Scientist: How does a nanobody hold on to a site that mixes acidic side chains, hydrophobic patches and exposed backbone? That is the problem on this target, annotated as ammonia monooxygenase from Gammaproteobacteria and possibly just one domain of it.

The target is: MAKVEKLRGNSIKHETFIVECPGCKTLHQIWTTGPVKWSFNGDYERPTFSPSLFVNPDGSNPTVPKCHSFIRNGIWEFLSDCTHELAGQKVPMIEVE

The starting nanobody is: QVQLVESGGGLVRPGGSLRLSCAASGSVSDLVIVGWYRQAPGKQRELVARIILYDRIKYADSVKGRFTISRDNAKNAVYLQMNSLKPEDTAVYYCNADDSDNNPPPYWGQGTQVTVSS

A model of the two together, with the target as the first chain:
């Protein structure tokens, strides 16, 4: 399994990648086409996505963490404003299962 | 925006079965990731089962062989069939989904209580 996976299928509206977040313990989607999009370096072993990812940024959903990060060269760089256990840490990406 | 509503929880004896349902306000066929999570008192929320698209399924090790996740586009619902229930399965169960829309927050239901007790 790879550290990033491109979703394929008829229901996919925008070019979509998924990654496993070790802080949130769930998948995050990253889009490279559409009205809100990221750049991807095309490296499935050492992915880089730009700009940062920000899940639940206003904290309005109390059932999910805030997750603010960069993905650079296959490394999660979690910013200190995350509300999960990996806040402020850099950790290797894990494979999507 | 998609709203998710869980139903089918309740009190059941060990060894029993329950079927949880998750109704979506939009079309279930537009959801690219669907899943069930659970949270027991004092514990972190944990993945129970998920489907990516239609055929890639992951189960937590503690439920493999006992629980089955499915989605049914004709009934516009996601299901969790829970068999051979144990007291350790007692938790609030949450439905979760992502659609293919660009950068929405993940959708979560409000949860349904499952209690396994004699």
């Amino acid at each position: 399994m790879a550290k990033v996976e491109k979703l394929r299928g008829n229901s996919i509206k925008h070019e979509t990648f998924i990654v496993e977040c070790p802080g949130c313990k769930t998948l995050h989607q990253i889009w490279t086409t559409g009205p809100v999009k990221w750049s991807f370096n095309g490296d499935y072993e050492r992915p880089t996505f730009s700009p940062s990812l920000f899940v639940n940024p206003d904290g309005s959903n109390p059932t999910v963490p805030k997750c603010h990060s960069f993905i650079r060269n296959g490394i999660w760089e979690f910013l200190s404003d995350c509300t999960h256990e990996l806040a402020g840490q850099k950790v290797p990406m894990i494979e999507v299962e | 925006q998609v709203q998710l509503v869980e139903s089918g929880g309740g009190l059941v004896r060990p060894g029993g079965s329950l079927r949880l349902s998750c109704a979506a306000s939009g079309s279930v066929s537009d959801l690219v990731i669907v899943g069930w999570y659970r949270q027991a008192p004092g514990k972190q929320r944990e993945l129970v089962a998920r489907i990516i698209l239609y055929d890639r399924i992951k189960y937590a090790d503690s439920v493999k062989g006992r629980f089955t996740i499915s989605r049914d586009n004709a009934k516009n619902a996601v299901y969790l069939q829970m068999n051979s229930l144990k007291p350790e399965d007692t938790a609030v169960y949450y439905c979760n989904a992502d659609d293919s829309d660009n950068n929405p927050p993940p959708y979560w239901g409000q949860g349904t209580q499952v209690t396994v007790s004699s």

Colleague: Every structure and outcome here comes from prediction, and none is measured. Numbering is sequential along each chain, with no antibody scheme. Each variant is an edited binder compared with the parent sequence, the best design so far, and only improvements carry forward.

Scientist: Is binding better after p.Asp101Leu, or not?

Colleague: Not. It's predicted to be worse. In CDR3, Asp101 forms a salt bridge with target Lys13. Leucine cannot pair with that charge, which may explain why the variant has no reliable placement on the target.

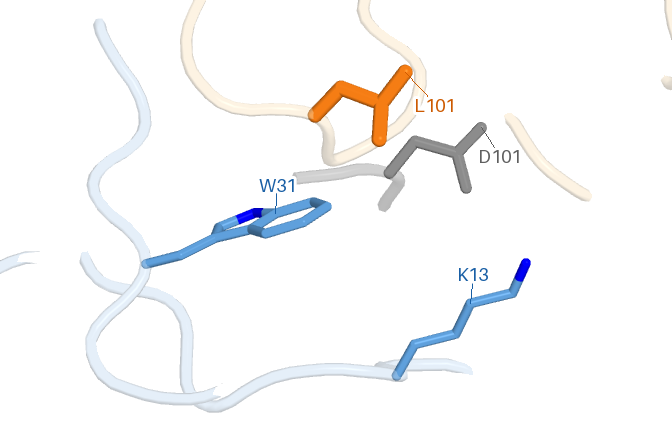
The p.Asp101Leu edit beside target Lys13 and Trp31, with the old side chain gray, the new one orange and target residues blue. In every panel, a dashed line is a polar contact in that particular model; the text counts only contacts that most of the models share.

Scientist: Is the p.Arg50Tyr variant predicted to bind more strongly?

Colleague: No, it appears to bind far more weakly. Arg50 in CDR2 makes a salt bridge to target Glu20 and lies against target Leu27. With tyrosine, no convincing complex emerges. A ring could supply packing, so the missing positive charge is a likely cause.

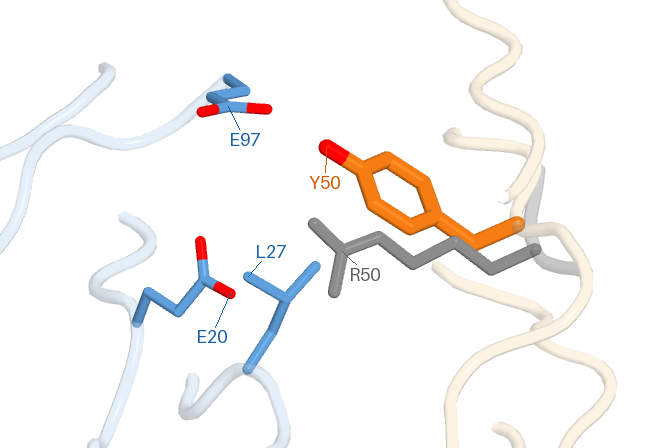
The p.Arg50Tyr edit with target Glu20, Leu27 and Glu97.

Scientist: Does p.Arg56Asn make the nanobody bind better?

Colleague: No, predicted binding is much worse. Arg56, also in CDR2, pairs with target Glu5 and hydrogen-bonds to the backbone of target Val96 and Glu97. Asparagine is neutral and probably too short to span those partners, and the binder's position becomes uncertain.

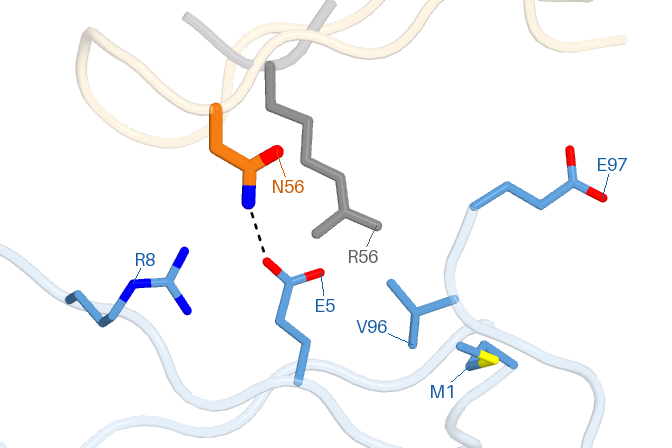
The p.Arg56Asn edit with target residues including Glu5, Val96 and Glu97.

Scientist: Does p.Asp98Arg show enhanced affinity over the parent sequence?

Colleague: No, the computed affinity is diminished. Asp98 in CDR3 only grazes target Gln29. Arginine rests against that residue and hydrogen-bonds to target Thr26 and the backbone of target Leu27. Those added contacts don't explain the decline.

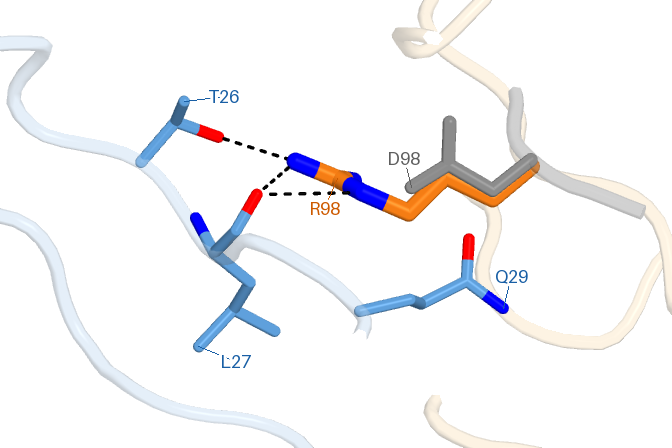
The p.Asp98Arg edit with target Thr26, Leu27 and Gln29.

Scientist: What happens to binding when the binder carries p.Asp101Phe?

Colleague: It is expected to deteriorate. Phenylalanine, like leucine, gives up the salt bridge to target Lys13 and leaves the docking uncertain. Both results suggest that a hydrophobic side chain is a poor substitute for this polar one.

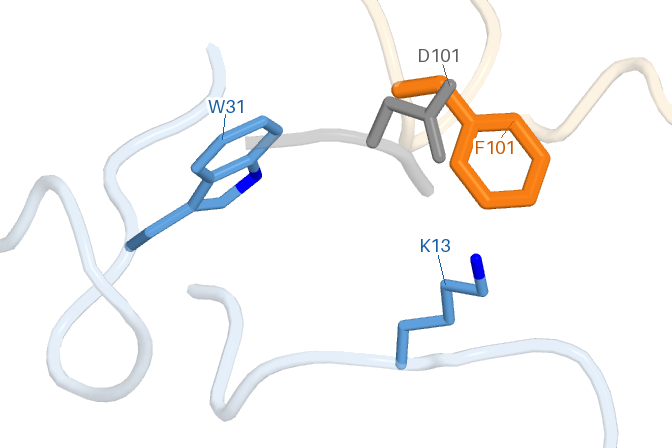
The p.Asp101Phe edit with target Lys13 and Trp31.

Scientist: Is binding better after p.Asp99Asn, or not?

Colleague: Not better; it's essentially unchanged in the prediction, so Asp99 stays. Either residue at this CDR3 position hydrogen-bonds to target Gln29 through its own backbone, which presumably makes the side chain's charge matter little.

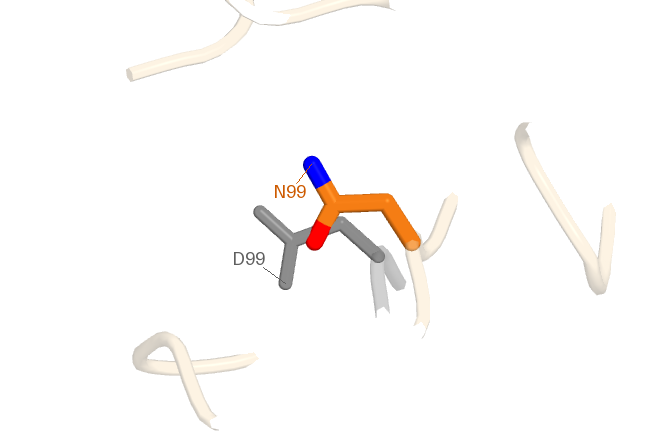
The p.Asp99Asn edit, with no target residue near enough to draw.

Scientist: Is p.Ser29Gln/p.Ile52Pro/p.Ser100Pro predicted to bind more strongly?

Colleague: No, it appears far weaker, with no dependable bound arrangement. In the parent sequence, Ser29 in CDR1 has no lasting contact, while Ile52 in CDR2 sits against target Ile18 and Leu27. Ser100 in CDR3 touches target Lys13 and hydrogen-bonds to the backbone of target Ser11. Prolines restrict the backbone and might distort both loops, but no single edit can be blamed.

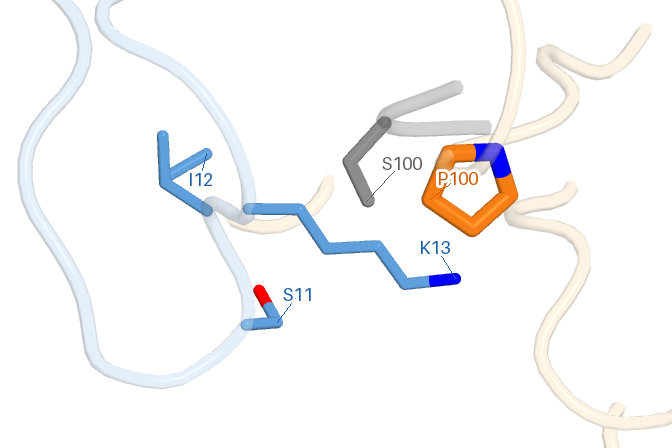
The p.Ser100Pro edit, with the variant laid onto the earlier design's pose, beside target Ser11, Ile12 and Lys13.

Scientist: Does p.Val32Ile show enhanced affinity over the parent sequence?

Colleague: Yes, predicted affinity is enhanced, and the edit carries forward. This CDR1 residue lies against target Ile12 before and after, so the extra carbon may fill the space better. Elsewhere, binder Asp101 gains packing against target Lys13, while binder Ile52 loses it with target Ile18, and binder Asn102 with target Trp31 and Pro35.

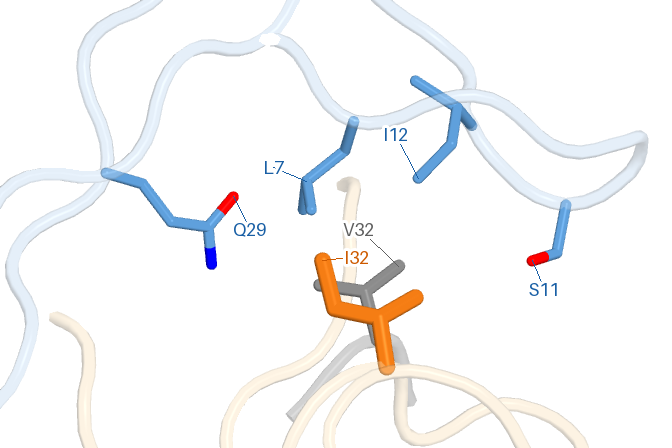
The p.Val32Ile edit with target Leu7, Ser11, Ile12 and Gln29.

Scientist: What happens to binding with p.Ile32Asn/p.Arg50Trp/p.Lys58Ser?

Colleague: It probably deteriorates sharply, as the prediction finds no trustworthy complex. The edits put a polar residue where Ile32 meets target Ile12 and remove the CDR2 salt bridges from Arg50 to target Glu20 and from Lys58 to target Glu97. Any of these could contribute.

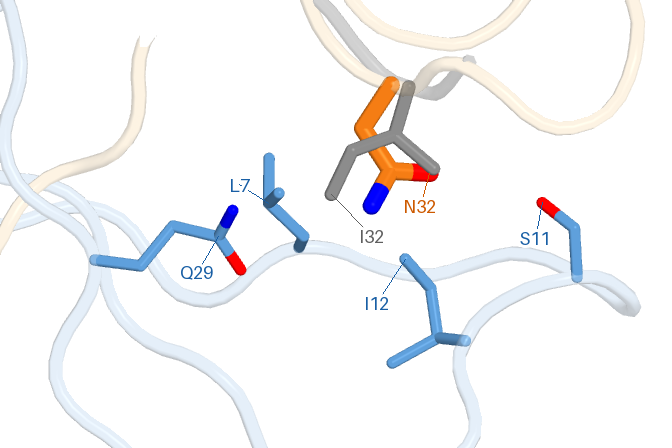
The p.Ile32Asn edit, with the variant overlaid on the earlier design's pose, beside target Leu7, Ser11, Ile12 and Gln29.

Scientist: Is binding better after p.Arg56Ile, or not?

Colleague: Not. It's predicted to be far worse, and the binder has no clear placement. Isoleucine's side chain can neither pair with target Glu5 nor hydrogen-bond to the backbone of target Glu97. Since asparagine also fares badly, the position seems to need arginine's charge and reach.

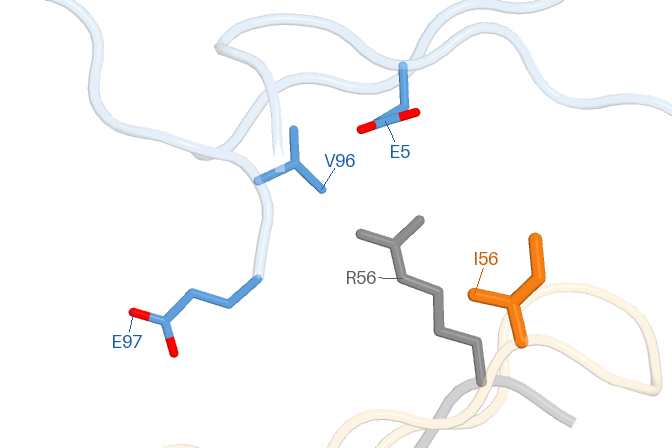
The p.Arg56Ile edit with target Glu5, Val96 and Glu97.

Scientist: Is the p.Asn102Lys variant predicted to bind more strongly?

Colleague: Yes, it appears to bind much more strongly, and it becomes the parent sequence. Both residues at this CDR3 position merely brush target Trp31. The new contacts arise elsewhere: binder Asp30 touches target Ser11, binder Tyr54 hydrogen-bonds to that serine, and binder Asp101 hydrogen-bonds to target His14. The benefit may therefore be indirect, through how the loops settle.

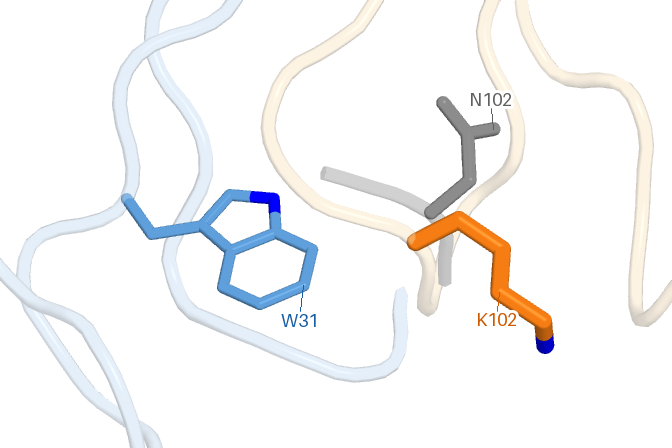
The p.Asn102Lys edit with target Trp31.

Scientist: Does p.Arg50Leu/p.Asp101Phe/p.Pro106Ile make the nanobody bind better?

Colleague: No, modelled binding is far worse, with no credible docking. Arg50 gives up its salt bridge to target Glu20, and Asp101 its hydrogen bond to target His14. Pro106 in CDR3 has only a glancing contact with target Val55 to lose. Replacing Arg50 or Asp101 is already unfavorable alone, so this says little about Ile106.

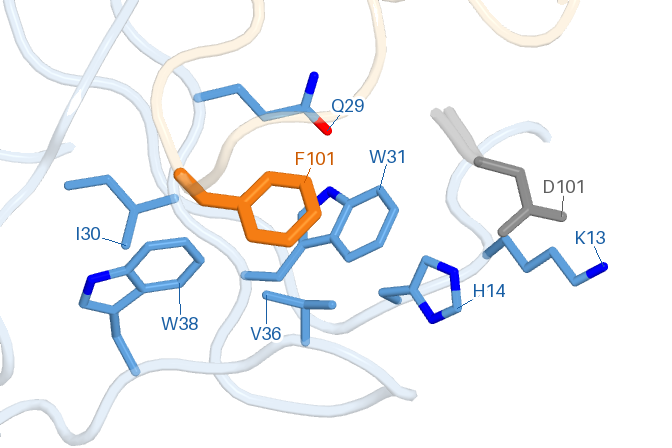
The p.Asp101Phe edit, with the variant superimposed on the earlier design's pose, among target residues including Lys13, His14 and Trp31.

Scientist: Does p.Pro105Asp show enhanced affinity over the parent sequence?

Colleague: Yes, computed affinity is enhanced, and the edit is kept. This CDR3 residue hardly meets the target, skimming its Val55 as proline and its Phe54 as aspartate. However, the backbones of binder Asp101 and Pro104 gain hydrogen bonds to target His14 and Gln29 respectively, and Pro104 settles against target Val36. Removing proline's constraint may let the loop fit more closely.

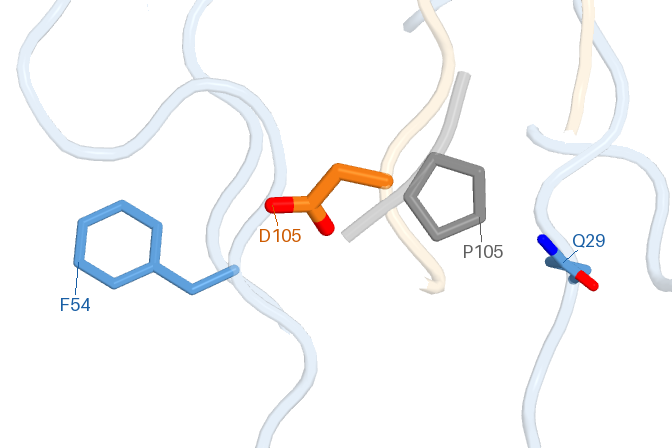
The p.Pro105Asp edit with target Gln29 and Phe54.

Scientist: What happens to binding when the binder carries p.Asp98Asn?

Colleague: Predicted binding stays about level, so the parent sequence stands. Aspartate here rests against target Gln29, whereas asparagine scarcely reaches it. Neither that contact nor the negative charge seems important.

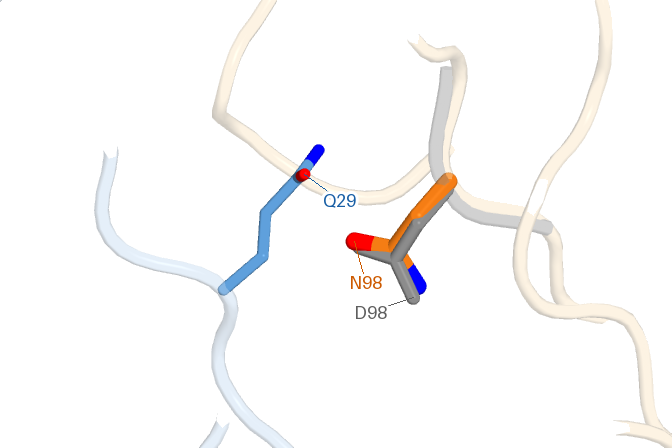
The p.Asp98Asn edit with target Gln29.

Scientist: Is binding better after p.Asn96Arg/p.Asp105Thr/p.Pro106Lys, or not?

Colleague: Not. It's expected to be much worse. In CDR3, Asn96 only grazes target Thr26, while arginine hydrogen-bonds to it and to the backbone of target Leu27. But Thr105 has no steady partner, and Lys106 just brushes target Asn61. The backbone bonds from binder Asp101 and Pro104 to target His14 and Gln29 vanish, as does binder Tyr94's contact with target Thr63. Together, the edits may unseat the loop.

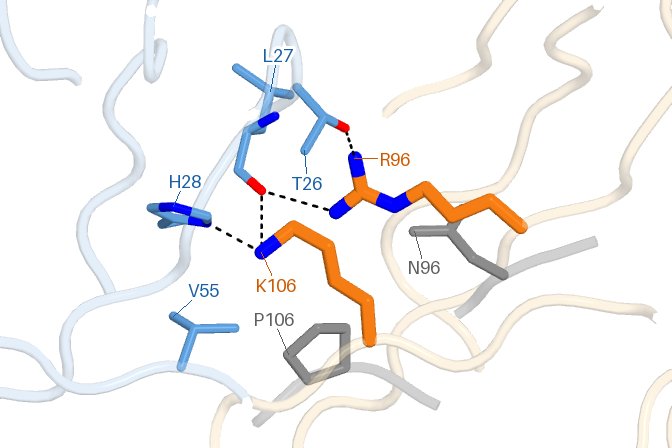
The p.Pro106Lys and p.Asn96Arg edits with target Thr26, Leu27, His28 and Val55.

Scientist: Is p.Asp98Asn/p.Asn103Gly/p.Pro106Ile predicted to bind more strongly?

Colleague: Yes, it appears stronger, and all three edits carry forward. Asn98 now hydrogen-bonds to the backbone of target Leu27. Gly103 replaces marginal contacts with target Gln29 and Trp31 by a bond from its own backbone to Gln29. Where proline hardly reaches the target, Ile106 nestles against target Cys24, Thr26, His28 and Val64.

Binder Asn96 also gains a hydrogen bond to target Thr26, and binder Leu53 meets target Leu7, although binder Asp30, Ile32 and Arg45 lose contacts. A flexible glycine and a branched hydrophobic residue plausibly seat CDR3 better, but the credit belongs to the combination.

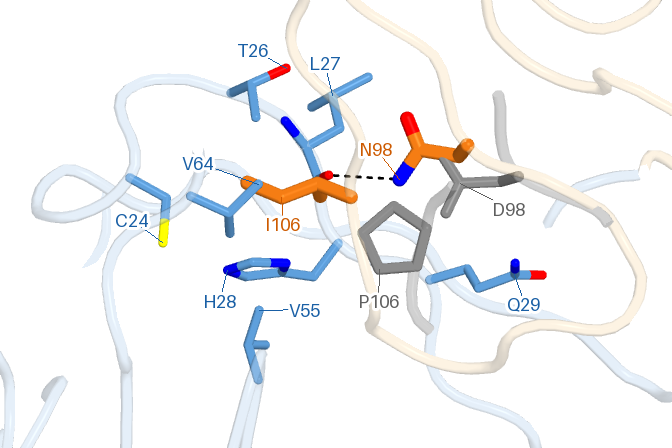
The p.Pro106Ile and p.Asp98Asn edits with target residues including Cys24, Thr26, Leu27, His28 and Val64.

Scientist: Does p.Asn96Ser/p.Gly103Ser/p.Pro104Val make the nanobody bind better?

Colleague: No, it's predicted to bind worse. Ser96 loses the hold on target Thr26. Ser103 keeps the backbone bond to target Gln29 and adds contact with target Trp31. Val104 still touches target Trp38 and reaches target Val55, but lacks proline's backbone bond to target His28. Binder Asn98 and Asp105 also lose bonds to the target backbone. Packing regained by binder Asp30, Ile32 and Ile52 apparently cannot compensate.

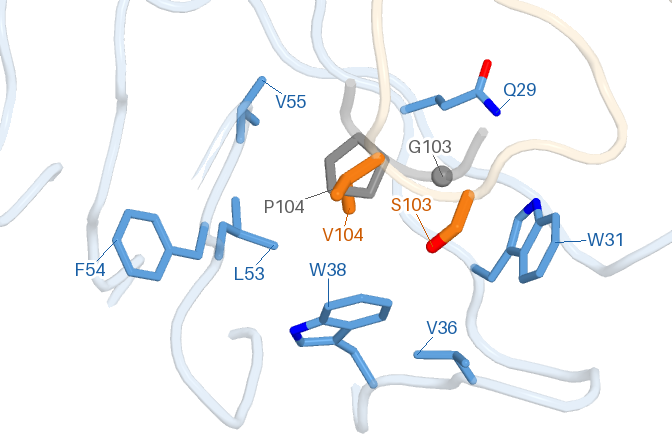
The p.Pro104Val and p.Gly103Ser edits with target residues including Gln29, Trp31, Trp38 and Val55.

Scientist: Does p.Ile52Glu show enhanced affinity over the parent sequence?

Colleague: No, modelled affinity is greatly diminished. Isoleucine lies against target Leu27, whereas glutamate touches target Leu7 and brings its negative charge close to target Glu5. Some contacts appear elsewhere, but others go, including binder Arg56's bond to the backbone of target Glu97. Repulsion and lost hydrophobic packing are the likely costs.

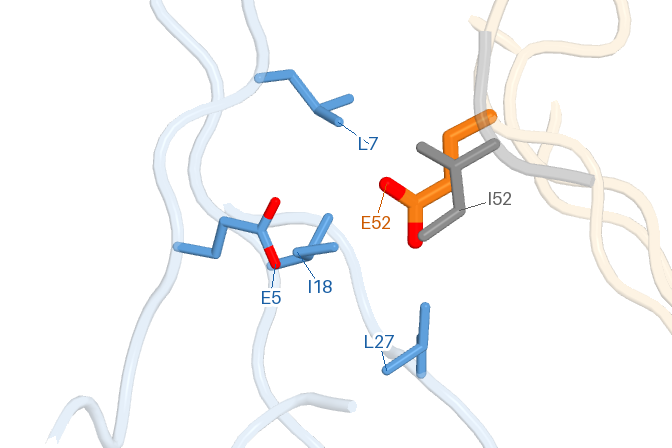
The p.Ile52Glu edit with target Glu5, Leu7, Ile18 and Leu27.

Scientist: Which design comes out best overall?

Colleague: The one carrying p.Val32Ile/p.Asp98Asn/p.Asn102Lys/p.Asn103Gly/p.Pro105Asp/p.Pro106Ile. It is predicted to bind far better than the start, with a confidently modelled interface.

Its sequence is: QVQLVESGGGLVRPGGSLRLSCAASGSVSDLIIVGWYRQAPGKQRELVARIILYDRIKYADSVKGRFTISRDNAKNAVYLQMNSLKPEDTAVYYCNANDSDKGPDIYWGQGTQVTVSS

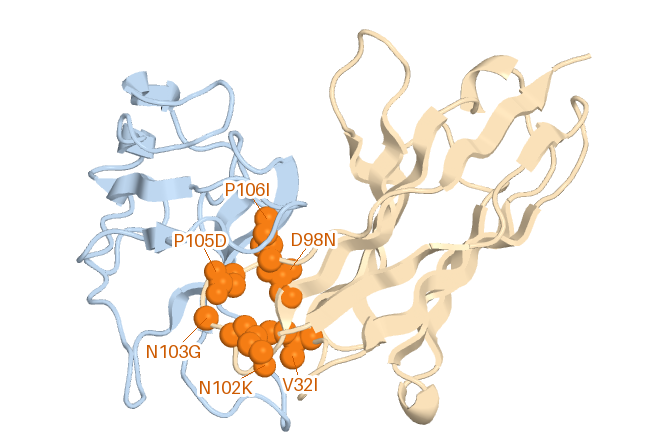
The whole final complex, with the target pale blue, the binder pale orange and side chains that differ from the start as orange spheres.

Scientist: So what does this target want from a binder?

Colleague: The predictions favor long, positive side chains in CDR2, with Arg50, Arg56 and Lys58 facing target Glu20, Glu5 and Glu97 respectively. Single edits support both arginines, while the lysine's role rests mainly on its contacts. Nearby, hydrophobic binder Ile33 and Ile52 cover target Leu27, and binder Leu53 meets target Leu7 and Ile12. Isoleucine is favored over valine at binder position 32, though its contact does not persist.

In CDR3, they favor a loop that follows the target strand from Thr26 to Gln29. The binder uses modest polar side chains at 96 and 98, backbone hydrogen bonds at 99, 103 and 104, and hydrophobic packing from Ile106 and framework Trp108. Its Lys102 and Asp105 seem to help largely by positioning other residues.

They argue against removing either CDR2 arginine, placing an acid at binder position 52, or making 101 hydrophobic. Nor do added contacts guarantee a gain: arginine at binder position 98 makes new hydrogen bonds, yet is predicted to bind more weakly.